**Optimizing a nanobody against a pyridoxamine 5'-phosphate oxidase family protein**

The target is a pyridoxamine 5'-phosphate oxidase family protein from Actinoplanes tereljensis, and the binder is a nanobody. Residues are numbered sequentially along each chain as shown.

Target: MLLYSRPGKAKLRHIAGNPRVSLTLDVTDIGRNIVRVEGTAVQDGDQLPAHLQPDYLAKYTERIAAMFGSAEQFAALFSAAVVITPSRLYT

Starting binder: QVQLQESGGGLVQAGGSLRLSCAASGSISSIDMLGWYRQAPGKLRELVAAIIILDMTGYADSVKGRFTISRDNAKNTVYLQMNSLKAEDTAVYYCNAVDFGPDEPIQYWGQGTQVTVSS

Predicted starting complex, target first:
């Protein structure tokens, strides 16, 4: 699972010291059914920038354009590539 | 955008089996999480099973050992195999797809399929 973050965020220093992460999702319209994905996160400097990452753009181009104007503008802001490997789904 | 359509619901006797299918309008191979939820009358929608990229699976305690989630990327289809069905499994079952980026999770829902377990 590939994500992009702003550089210098505290979460990036956190995963450098402890790669264990939890992703949470509220999957109901009424906000009470939480799904958690546990895994490991590694910042990967060898990944392409978001605007040159074809699988990322296939998923997110329309959302990125609406929120940030362009994929290039998004990638300029969200330059830290993070690869998450899931290990457990917590219900 | 992804459109999801469930099928395979119906009436089944307790102890029986049923397989639900969820056809996607696009590729599911890159979707971060695929899932099945259910909603019984008067209850909140609840997670039944989920499958994450790299085929990690998770189940609600109430269905562990009886239900199996799987996917066929070539057919863009997610399955729920339901065995040893109980009356408590009676619900509308919904397919769900989730991508976690770029800023917030993006969710897609199917219309639902009714499963009715008779005693």
């Amino acid at each position: 699972m590939l994500l992009y973050s702003r550089p210098g965020k505290a979460k990036l220093r956190h995963i450098a010291g402890n790669p264990r992460v939890s992703l949470t999702l509220d999957v109901t319209d009424i906000g009470r059914n939480i799904v958690r994905v546990e895994g490991t996160a590694v910042q990967d400097g060898d990944q392409l920038p978001a605007h040159l990452q074809p699988d990322y753009l296939a998923k997110y181009t329309e959302r990125i354009a609406a929120m940030f104007g362009s994929a290039e503008q998004f990638a300029a802001l969200f330059s830290a590539a993070v690869v998450i490997t899931p290990s457990r789904l917590y219900t | 955008q992804v459109q999801l359509q469930e099928s395979g619901g119906g009436l089944v006797q307790a102890g029986g089996s049923l397989r639900l299918s969820c056809a996607a309008s696009g590729s599911i191979s890159s979707i971060d999480m695929l899932g099945w939820y259910r909603q019984a009358p008067g209850k909140l929608r609840e997670l039944v099973a989920a499958i994450i990229i790299l085929d990690m699976t998770g189940y609600a305690d109430s269905v562990k050992g009886r239900f199996t989630i799987s996917r066929d990327n070539a057919k863009n289809t997610v399955y729920l195999q339901m065995n040893s069905l109980k009356a408590e499994d009676t619900a509308v079952y919904y397919c769900n797809a989730v991508d976690f980026g770029p800023d917030e999770p993006i969710q897609y829902w199917g219309q639902g399929t009714q499963v009715t377990v008779s005693s």

The structures and the outcomes described here are computed; no affinity has been measured.

The first candidate carries two mutations, Ala50Gly in CDR2 and Val98Gly in CDR3. In the template, which is the starting binder, Ala50 makes only slight contact with the target's Leu89, while Val98 rests against the target's Leu25. Target affinity is predicted to be lower than the template's, so the template stays. The model offers no reliable placement for the variant, so its contacts are unknown. A plausible reason is that glycine, having no side chain, gives Leu25 less nonpolar surface to meet, but the two mutations are not separated.

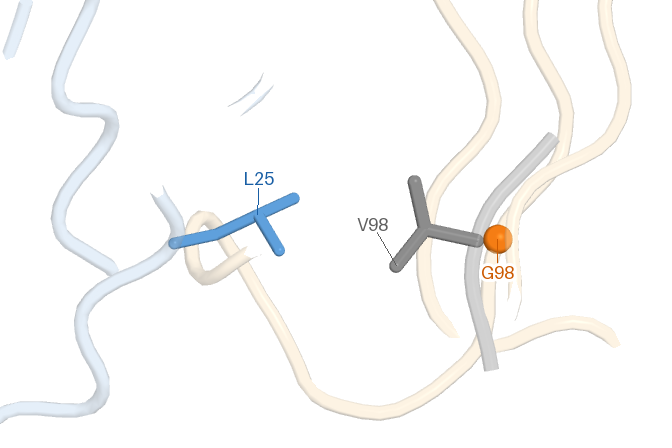
Val98Gly beside the target's Leu25, with the old side chain in gray, the new one in orange and the target in blue, the variant being laid onto the earlier design's pose. Here and below, any dashes link polar atoms that lie close in one sampled model; only those that persist from model to model count as bonds in the text.

The second candidate combines Ser30Ala and Asp32Gln, both in CDR1. Ser30 makes a backbone hydrogen bond to the target's Lys59 and lies against it. Asp32 forms a salt bridge with the same lysine and also touches Met1 of the target. After these mutations, the binder is expected to show a loss in affinity relative to the template, which is kept. No dependable pose is available to show what replaces the old contacts. Glutamine is neutral and cannot pair its charge with Lys59, which probably contributes.

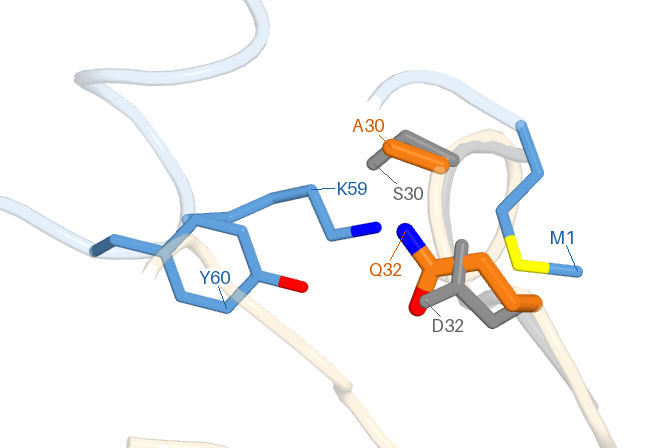
Ser30Ala and Asp32Gln near the target's Met1, Lys59 and Tyr60, with the variant laid onto the earlier design's pose.

The third candidate changes Asp32 again, this time as Asp32Ser, together with Tyr59Asn in CDR2. Asp32 has the salt bridge to Lys59 just described, and Tyr59 makes a backbone hydrogen bond to the target's Thr91. There is reason to expect, from the computed ranking, that this pair makes binding to the target weaker. The template is unchanged. The variant's pose is too uncertain to read contacts from. Serine, like glutamine, lacks the negative charge, so the loss may again trace to Lys59, though the change at position 59 could share in it.

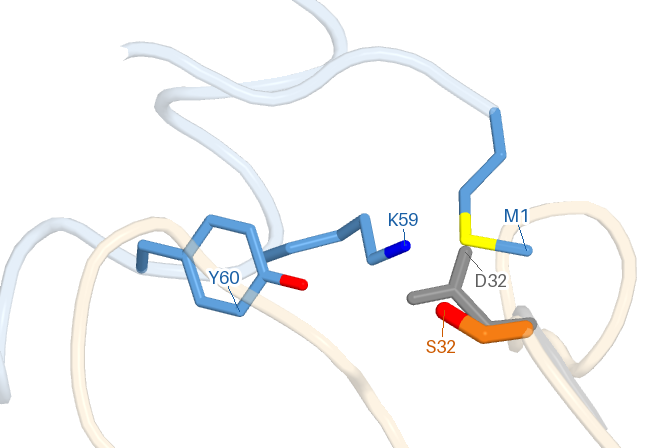
Asp32Ser near the target's Met1, Lys59 and Tyr60, with the variant laid onto the earlier design's pose.

The fourth candidate pairs Asp32Gly with Pro105Ser in CDR3. Asp32 is the partner of Lys59, and Pro105 sits against the target's Leu25. Compared with the template, predicted target affinity is lower, and the mutations are not carried forward. Once more the model does not settle on a pose. Glycine removes the charge at position 32, and serine puts a polar group where a nonpolar one faced leucine. Either could matter, and this candidate cannot say which.

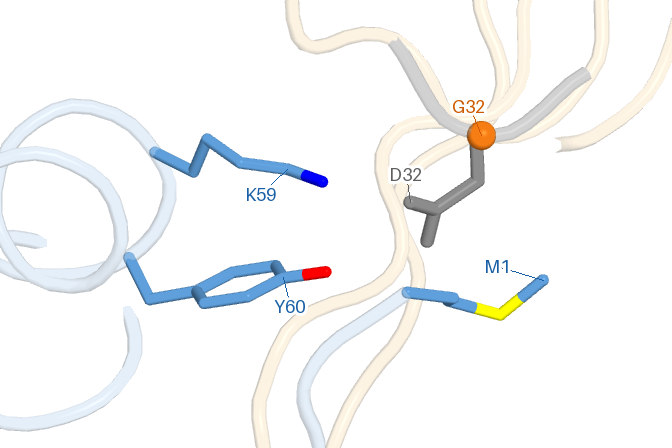
Asp32Gly near the target's Met1, Lys59 and Tyr60, with the variant laid onto the earlier design's pose.

The fifth candidate is a single mutation, Pro102Tyr, in CDR3. Pro102 nestles among four target residues: Tyr60, Arg63, Ile64 and Phe74. After Pro102Tyr, the binder is predicted to show a loss in affinity relative to the template, which remains in place. The new contacts cannot be read with confidence. Tyrosine is much larger than proline, and one possibility is that this snug site has no room for it.

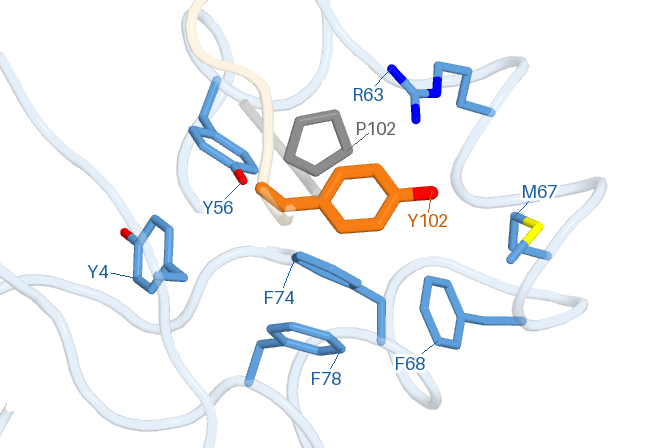
Pro102Tyr among target residues including Tyr56, Arg63, Met67, Phe68, Phe74 and Phe78.

The sixth candidate is Ile106Glu, also in CDR3. Ile106 lies against the target's Tyr60 and Arg63. There is reason to expect that this mutation makes binding neither stronger nor weaker, as far as the computation can tell, and the template is retained. No trustworthy pose shows where the glutamate goes. Its negative charge could suit the positive charge of Arg63 and so make up for the lost nonpolar contact, but that is only a guess.

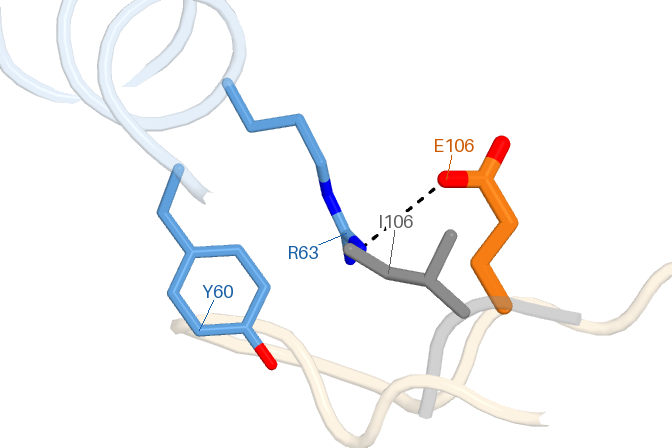
Ile106Glu near the target's Tyr60 and Arg63.

The seventh candidate carries Gly101Phe and Asp103Met, on either side of Pro102. Gly101 makes a backbone hydrogen bond to the target's Tyr60, and Asp103 has only marginal contact with Met67. Target affinity is predicted to be higher than the template's, and this candidate becomes the new template. Phe101 now reaches Tyr56, Tyr60, Arg63, Ile64, Phe68 and Phe74, while Met103 meets Leu3. The backbone bond to Tyr60 passes to Phe100, and Pro102 shifts to contact Phe74 and Phe78. The likely reason is the added nonpolar surface against a largely nonpolar part of the target; how much each mutation gives is not resolved.

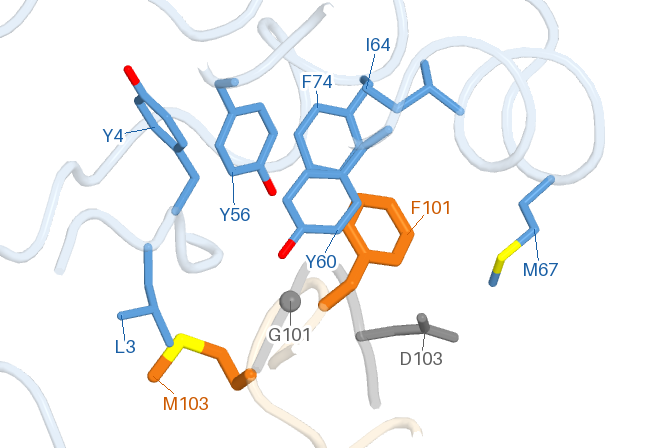
Gly101Phe and Asp103Met among target residues including Leu3, Tyr56, Tyr60, Ile64 and Phe74.

The eighth candidate is Met33Asn in CDR1. Met33 rests on the target's Val35. After Met33Asn, the binder is expected to show a loss in affinity relative to the template, which is kept. The variant has no pose firm enough to interpret. Asparagine is polar and probably makes a poor partner for valine.

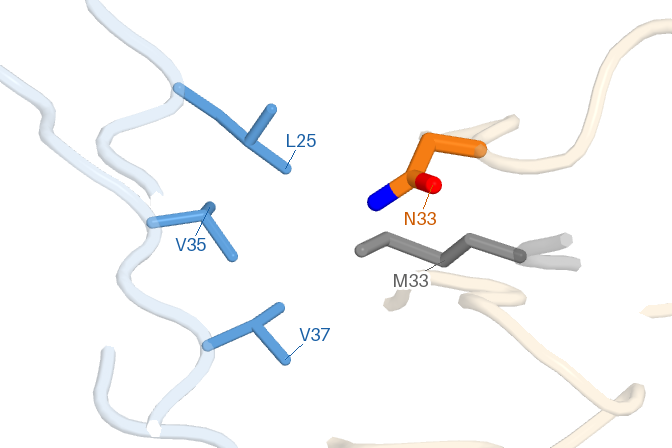
Met33Asn near the target's Leu25, Val35 and Val37.

The ninth candidate is Asp99Tyr in CDR3. Asp99 forms a salt bridge with the target's Lys59 and also contacts Tyr60. There is reason to expect, on the model's evidence, that Asp99Tyr makes binding to the target weaker, and the template does not change. The new contacts are left unresolved. Tyrosine carries no negative charge to pair with the lysine, which is the simplest explanation.

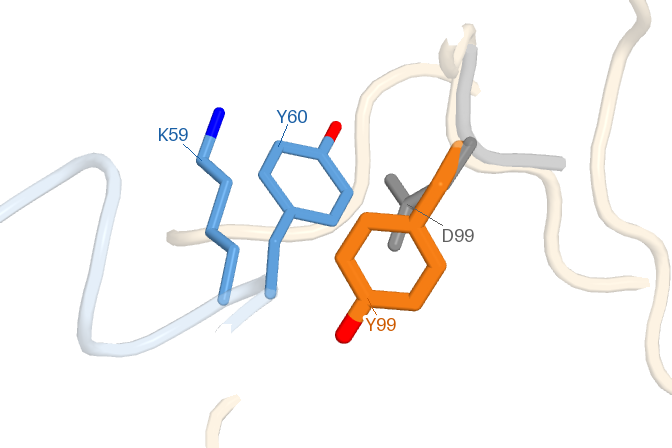
Asp99Tyr near the target's Lys59 and Tyr60.

The tenth candidate is Ile31Asp in CDR1. Ile31 only grazes the target's Lys59. Predicted target affinity is higher than the template's, and Asp31 is carried forward. It now lies against Met1, and its neighbors rearrange: Ser27 contacts Lys59 and Ser29 hydrogen-bonds to it, while Ser30 gives up its backbone bond and Asp99 its salt bridge to that lysine. Asp32 keeps its own salt bridge. A further negative charge near Lys59 may help, although the direct contacts do not fully explain the gain.

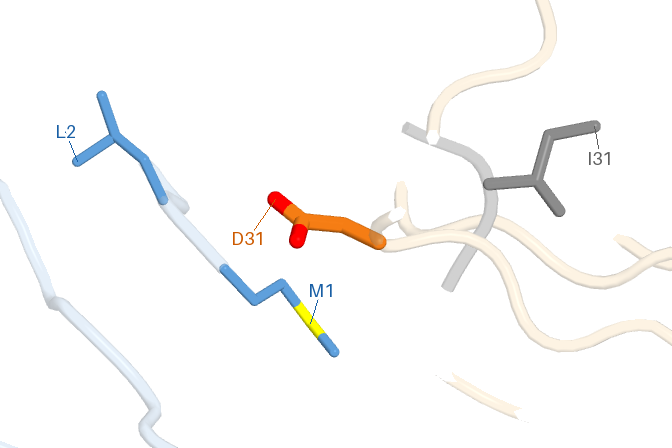
Ile31Asp near the target's Met1 and Leu2, with the old binder laid onto the new pose.

The eleventh candidate makes two changes in CDR2, Ile52Leu and Asp55Asn. Ile52 lies against the target's Val37 and Pro86, whereas Asp55 has no steady contact with the target. After these mutations, the binder is predicted to show a gain in affinity over the template, and it becomes the new template. Leu52 touches the same two residues as before, and Asn55 still touches none. The contacts therefore do not explain the gain, and neither mutation can be credited with it.

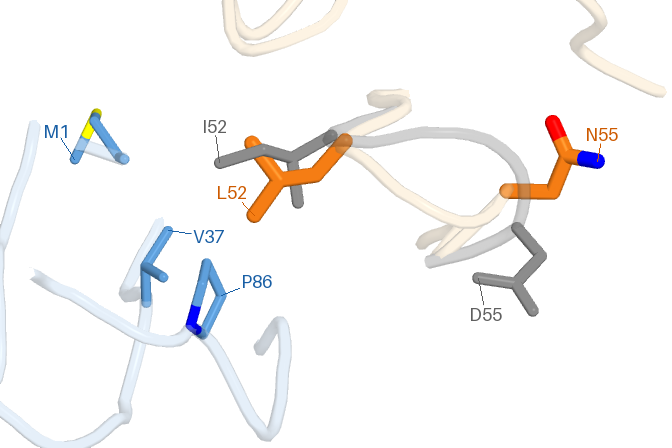
Ile52Leu and Asp55Asn near the target's Met1, Val37 and Pro86.

The twelfth candidate combines Phe100Leu and Phe101Gly in CDR3. Phe100 contacts the target's Met1, Leu3 and Leu23 and makes a backbone hydrogen bond to Tyr60. Phe101 fills the site formed by Tyr56, Tyr60, Arg63, Ile64, Met67, Phe68 and Phe74. There is reason to expect that the pair makes binding to the target weaker, by the computed ranking, and the template stands. Leu100 keeps Met1 and Leu23, gains Leu25 and loses the bond to Tyr60; Gly101 has only a trace of contact with Tyr60. Asp99 regains a salt bridge with Lys59, evidently without making up the deficit. The lost aromatic surface at 101 is a likely cause, but this pair alone does not prove it.

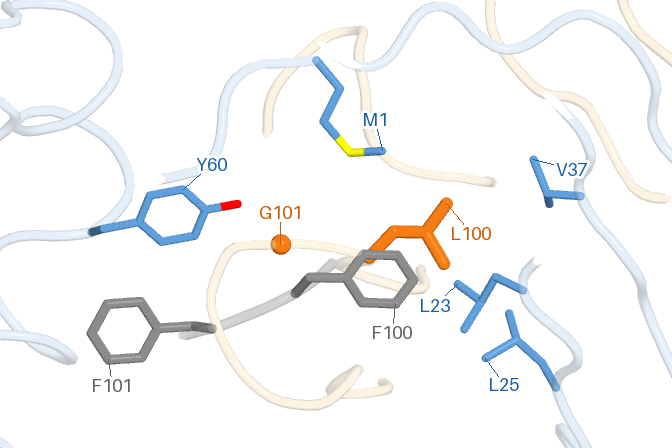
Phe100Leu and Phe101Gly near the target's Met1, Leu23, Leu25, Val37 and Tyr60, with the old binder laid onto the new pose.

The thirteenth candidate restores isoleucine in CDR2 with Leu52Ile and adds Tyr108His in CDR3. Leu52 contacts the target's Val37 and Pro86, and Tyr108 hydrogen-bonds to Arg63. Predicted target affinity is similar to the template's, and neither mutation is adopted. Ile52 meets the same two residues, while His108 has little left to do with Arg63. The two side chains at 52 are alike in size and polarity, so a small effect is unsurprising, though opposing effects could also cancel.

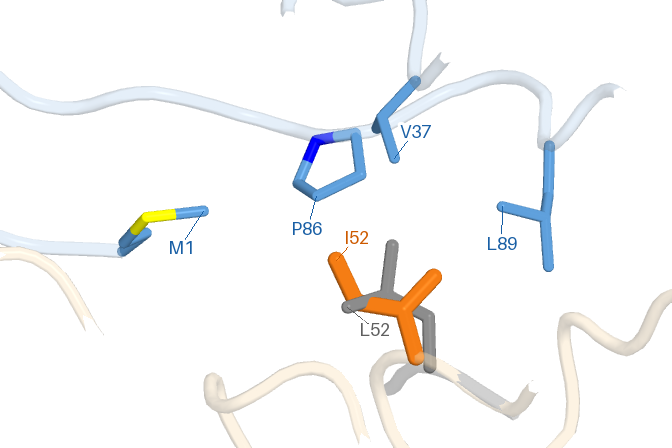
Leu52Ile near the target's Met1, Val37, Pro86 and Leu89.

The fourteenth candidate joins Tyr59Ile in CDR2 to Pro102Glu in CDR3. Tyr59 has its backbone hydrogen bond to the target's Thr91, and Pro102 lies against Phe74 and Phe78. After these mutations, the binder is expected to show a large loss in affinity relative to the template, which is retained. Ile59 scarcely meets Thr91. Glu102 gains a salt bridge and a backbone hydrogen bond to Lys11 and still touches Phe78, but loses Phe74; nearby, Phe100 loses its backbone bond to Tyr60. The new charge pair seems not to repay these losses, whose shares remain unknown.

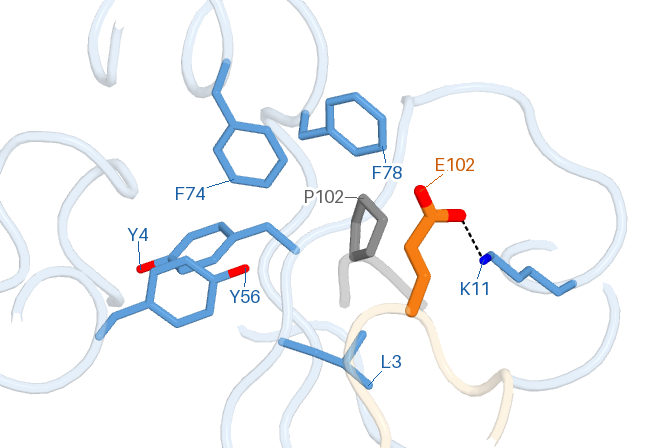
Pro102Glu among target residues including Lys11, Tyr56, Phe74 and Phe78.

The fifteenth candidate pairs Ser27Gly in CDR1 with Pro102Asp. The side chain of Ser27 hydrogen-bonds to the backbone of the target's Lys59, and Pro102 again faces Phe74 and Phe78. There is reason to expect, from the model, that this pair makes binding weaker, and the template is unaltered. Gly27 hardly contacts Lys59. Asp102 binds Ser5 and forms a salt bridge with Lys11, but leaves both phenylalanines. A charged, polar group is probably a poor exchange for proline beside aromatic rings, even with a lysine in reach.

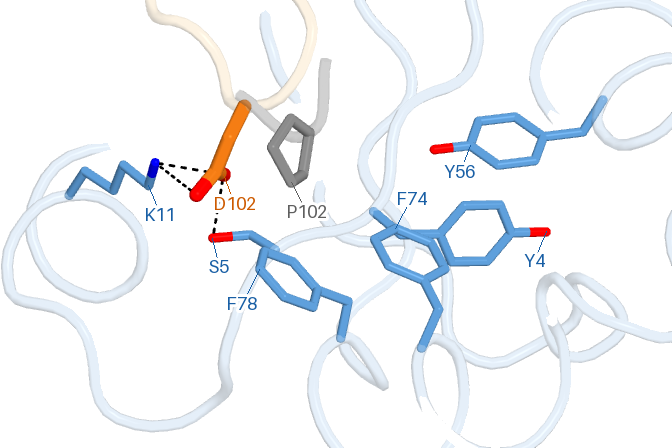
Pro102Asp among target residues including Ser5, Lys11, Phe74 and Phe78.

The sixteenth candidate combines Asp32Asn in CDR1 with Phe101Ser in CDR3. Asp32 holds its salt bridge to the target's Lys59, and Phe101 occupies its broad, mostly nonpolar site. Predicted target affinity is far lower than the template's, so the template remains. Asn32 has no steady contact, and Ser101 reaches only Tyr60. The loss of a charge pair and of a large aromatic contact would both be expected to hurt, and they are not separated here.

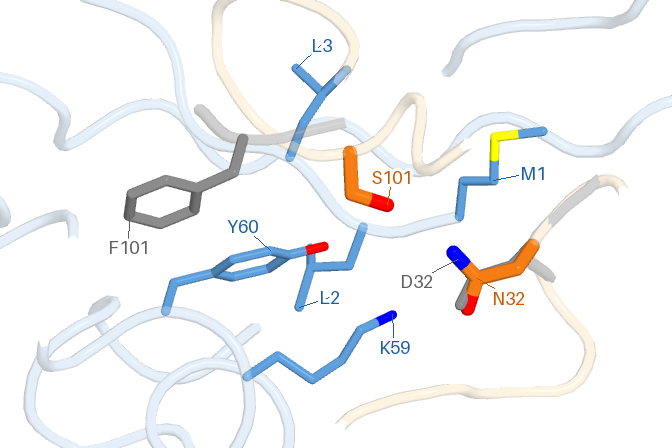
Asp32Asn and Phe101Ser near the target's Met1, Leu2, Leu3, Lys59 and Tyr60, with the old binder laid onto the new pose.

The seventeenth candidate is Phe100Leu alone. Phe100 contacts the target's Met1, Leu3 and Leu23 and has its backbone bond to Tyr60. After Phe100Leu, the binder is predicted to show parity in affinity with the template, which is kept. Leu100 retains Met1, Leu3 and the backbone bond, and Pro105 takes up contact with Leu23. Leucine is still nonpolar, which probably suffices. This also suggests that the twelfth candidate's loss depends on Phe101Gly.

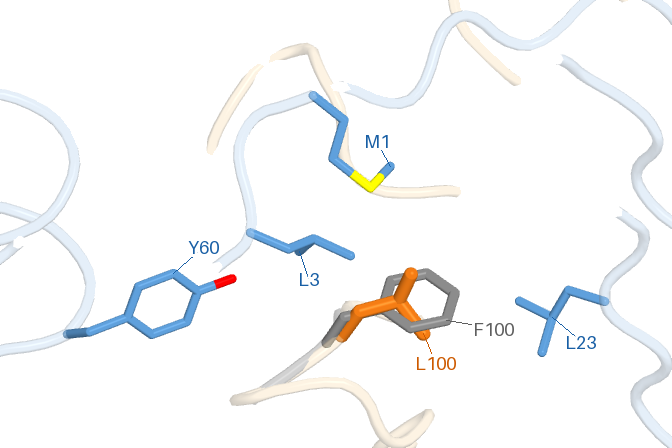
Phe100Leu near the target's Met1, Leu3, Leu23 and Tyr60.

The eighteenth candidate carries Phe100Ile and Tyr108Phe, both in CDR3. Phe100 has the contacts just described, and Tyr108 hydrogen-bonds to the target's Arg63. There is reason to expect that this pair makes binding to the target stronger, according to the prediction, and it replaces the template. Ile100 keeps Met1, Leu3 and the backbone bond to Tyr60. Phe108 nearly loses Arg63, but Gln1 of the binder now hydrogen-bonds to that arginine, which may compensate. The separate contributions are unknown.

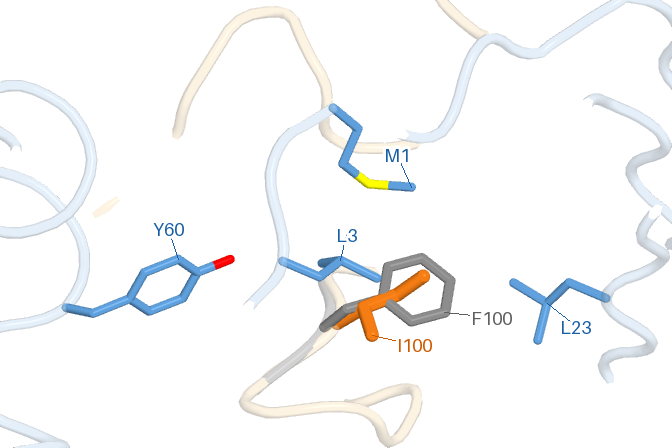
Phe100Ile near the target's Met1, Leu3, Leu23 and Tyr60.

This eighteenth candidate is the best design overall. It differs from the starting binder by Ile31Asp, Ile52Leu, Asp55Asn, Phe100Ile, Gly101Phe, Asp103Met and Tyr108Phe. Its binding is predicted to be far stronger than the starting binder's, and the modelled interface is moderately confident.

Final binder: QVQLQESGGGLVQAGGSLRLSCAASGSISSDDMLGWYRQAPGKLRELVAAILILNMTGYADSVKGRFTISRDNAKNTVYLQMNSLKAEDTAVYYCNAVDIFPMEPIQFWGQGTQVTVSS

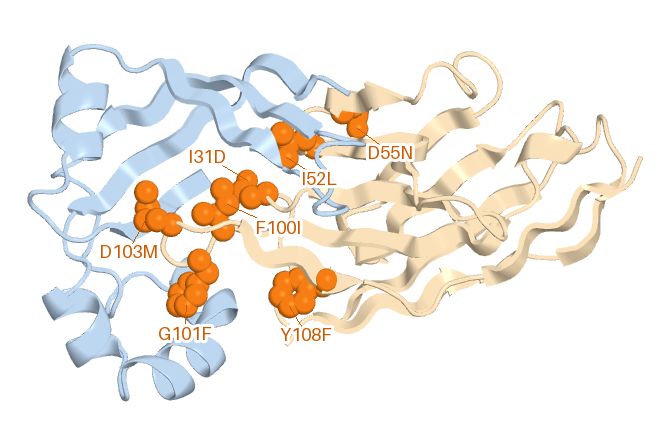
The whole final complex, with the target in pale blue, the binder in pale orange and the side chains that differ from the start as orange spheres.

Taken together, the predictions favor a binder that sets nonpolar CDR3 side chains against the target's nonpolar surface and places acids near its Lys59. Position 101 favors a large aromatic side chain: phenylalanine arrives with a gain, and both candidates that replace it, with glycine or serine, lose. Position 102 favors proline, since tyrosine alone is unfavorable and both acids fall in losing pairs despite reaching Lys11. Position 100 needs a nonpolar side chain but not an aromatic one, and methionine at 103 is a reasonable choice, though never tested apart from Phe101.

In CDR1, position 32 favors aspartate. All four neutral replacements appear in weaker candidates, though always beside a second mutation. Aspartate is also favored at 99 and 31, each on the evidence of a single mutation, and methionine at 33 is favored over polar asparagine. In CDR2, leucine and isoleucine both suit position 52, with no clear preference between them. Keeping Val98, Pro105 and Tyr59 is prudent, but their evidence comes only from paired mutations.

What to avoid, then, is removing the acid that faces Lys59, shrinking the aromatic group at 101, or putting bulk or charge at 102. A new salt bridge is not a gain in itself if it costs nonpolar contact. Some positions look more forgiving: glutamate is tolerated at 106, and the hydrogen bond from Tyr108 to Arg63 appears dispensable.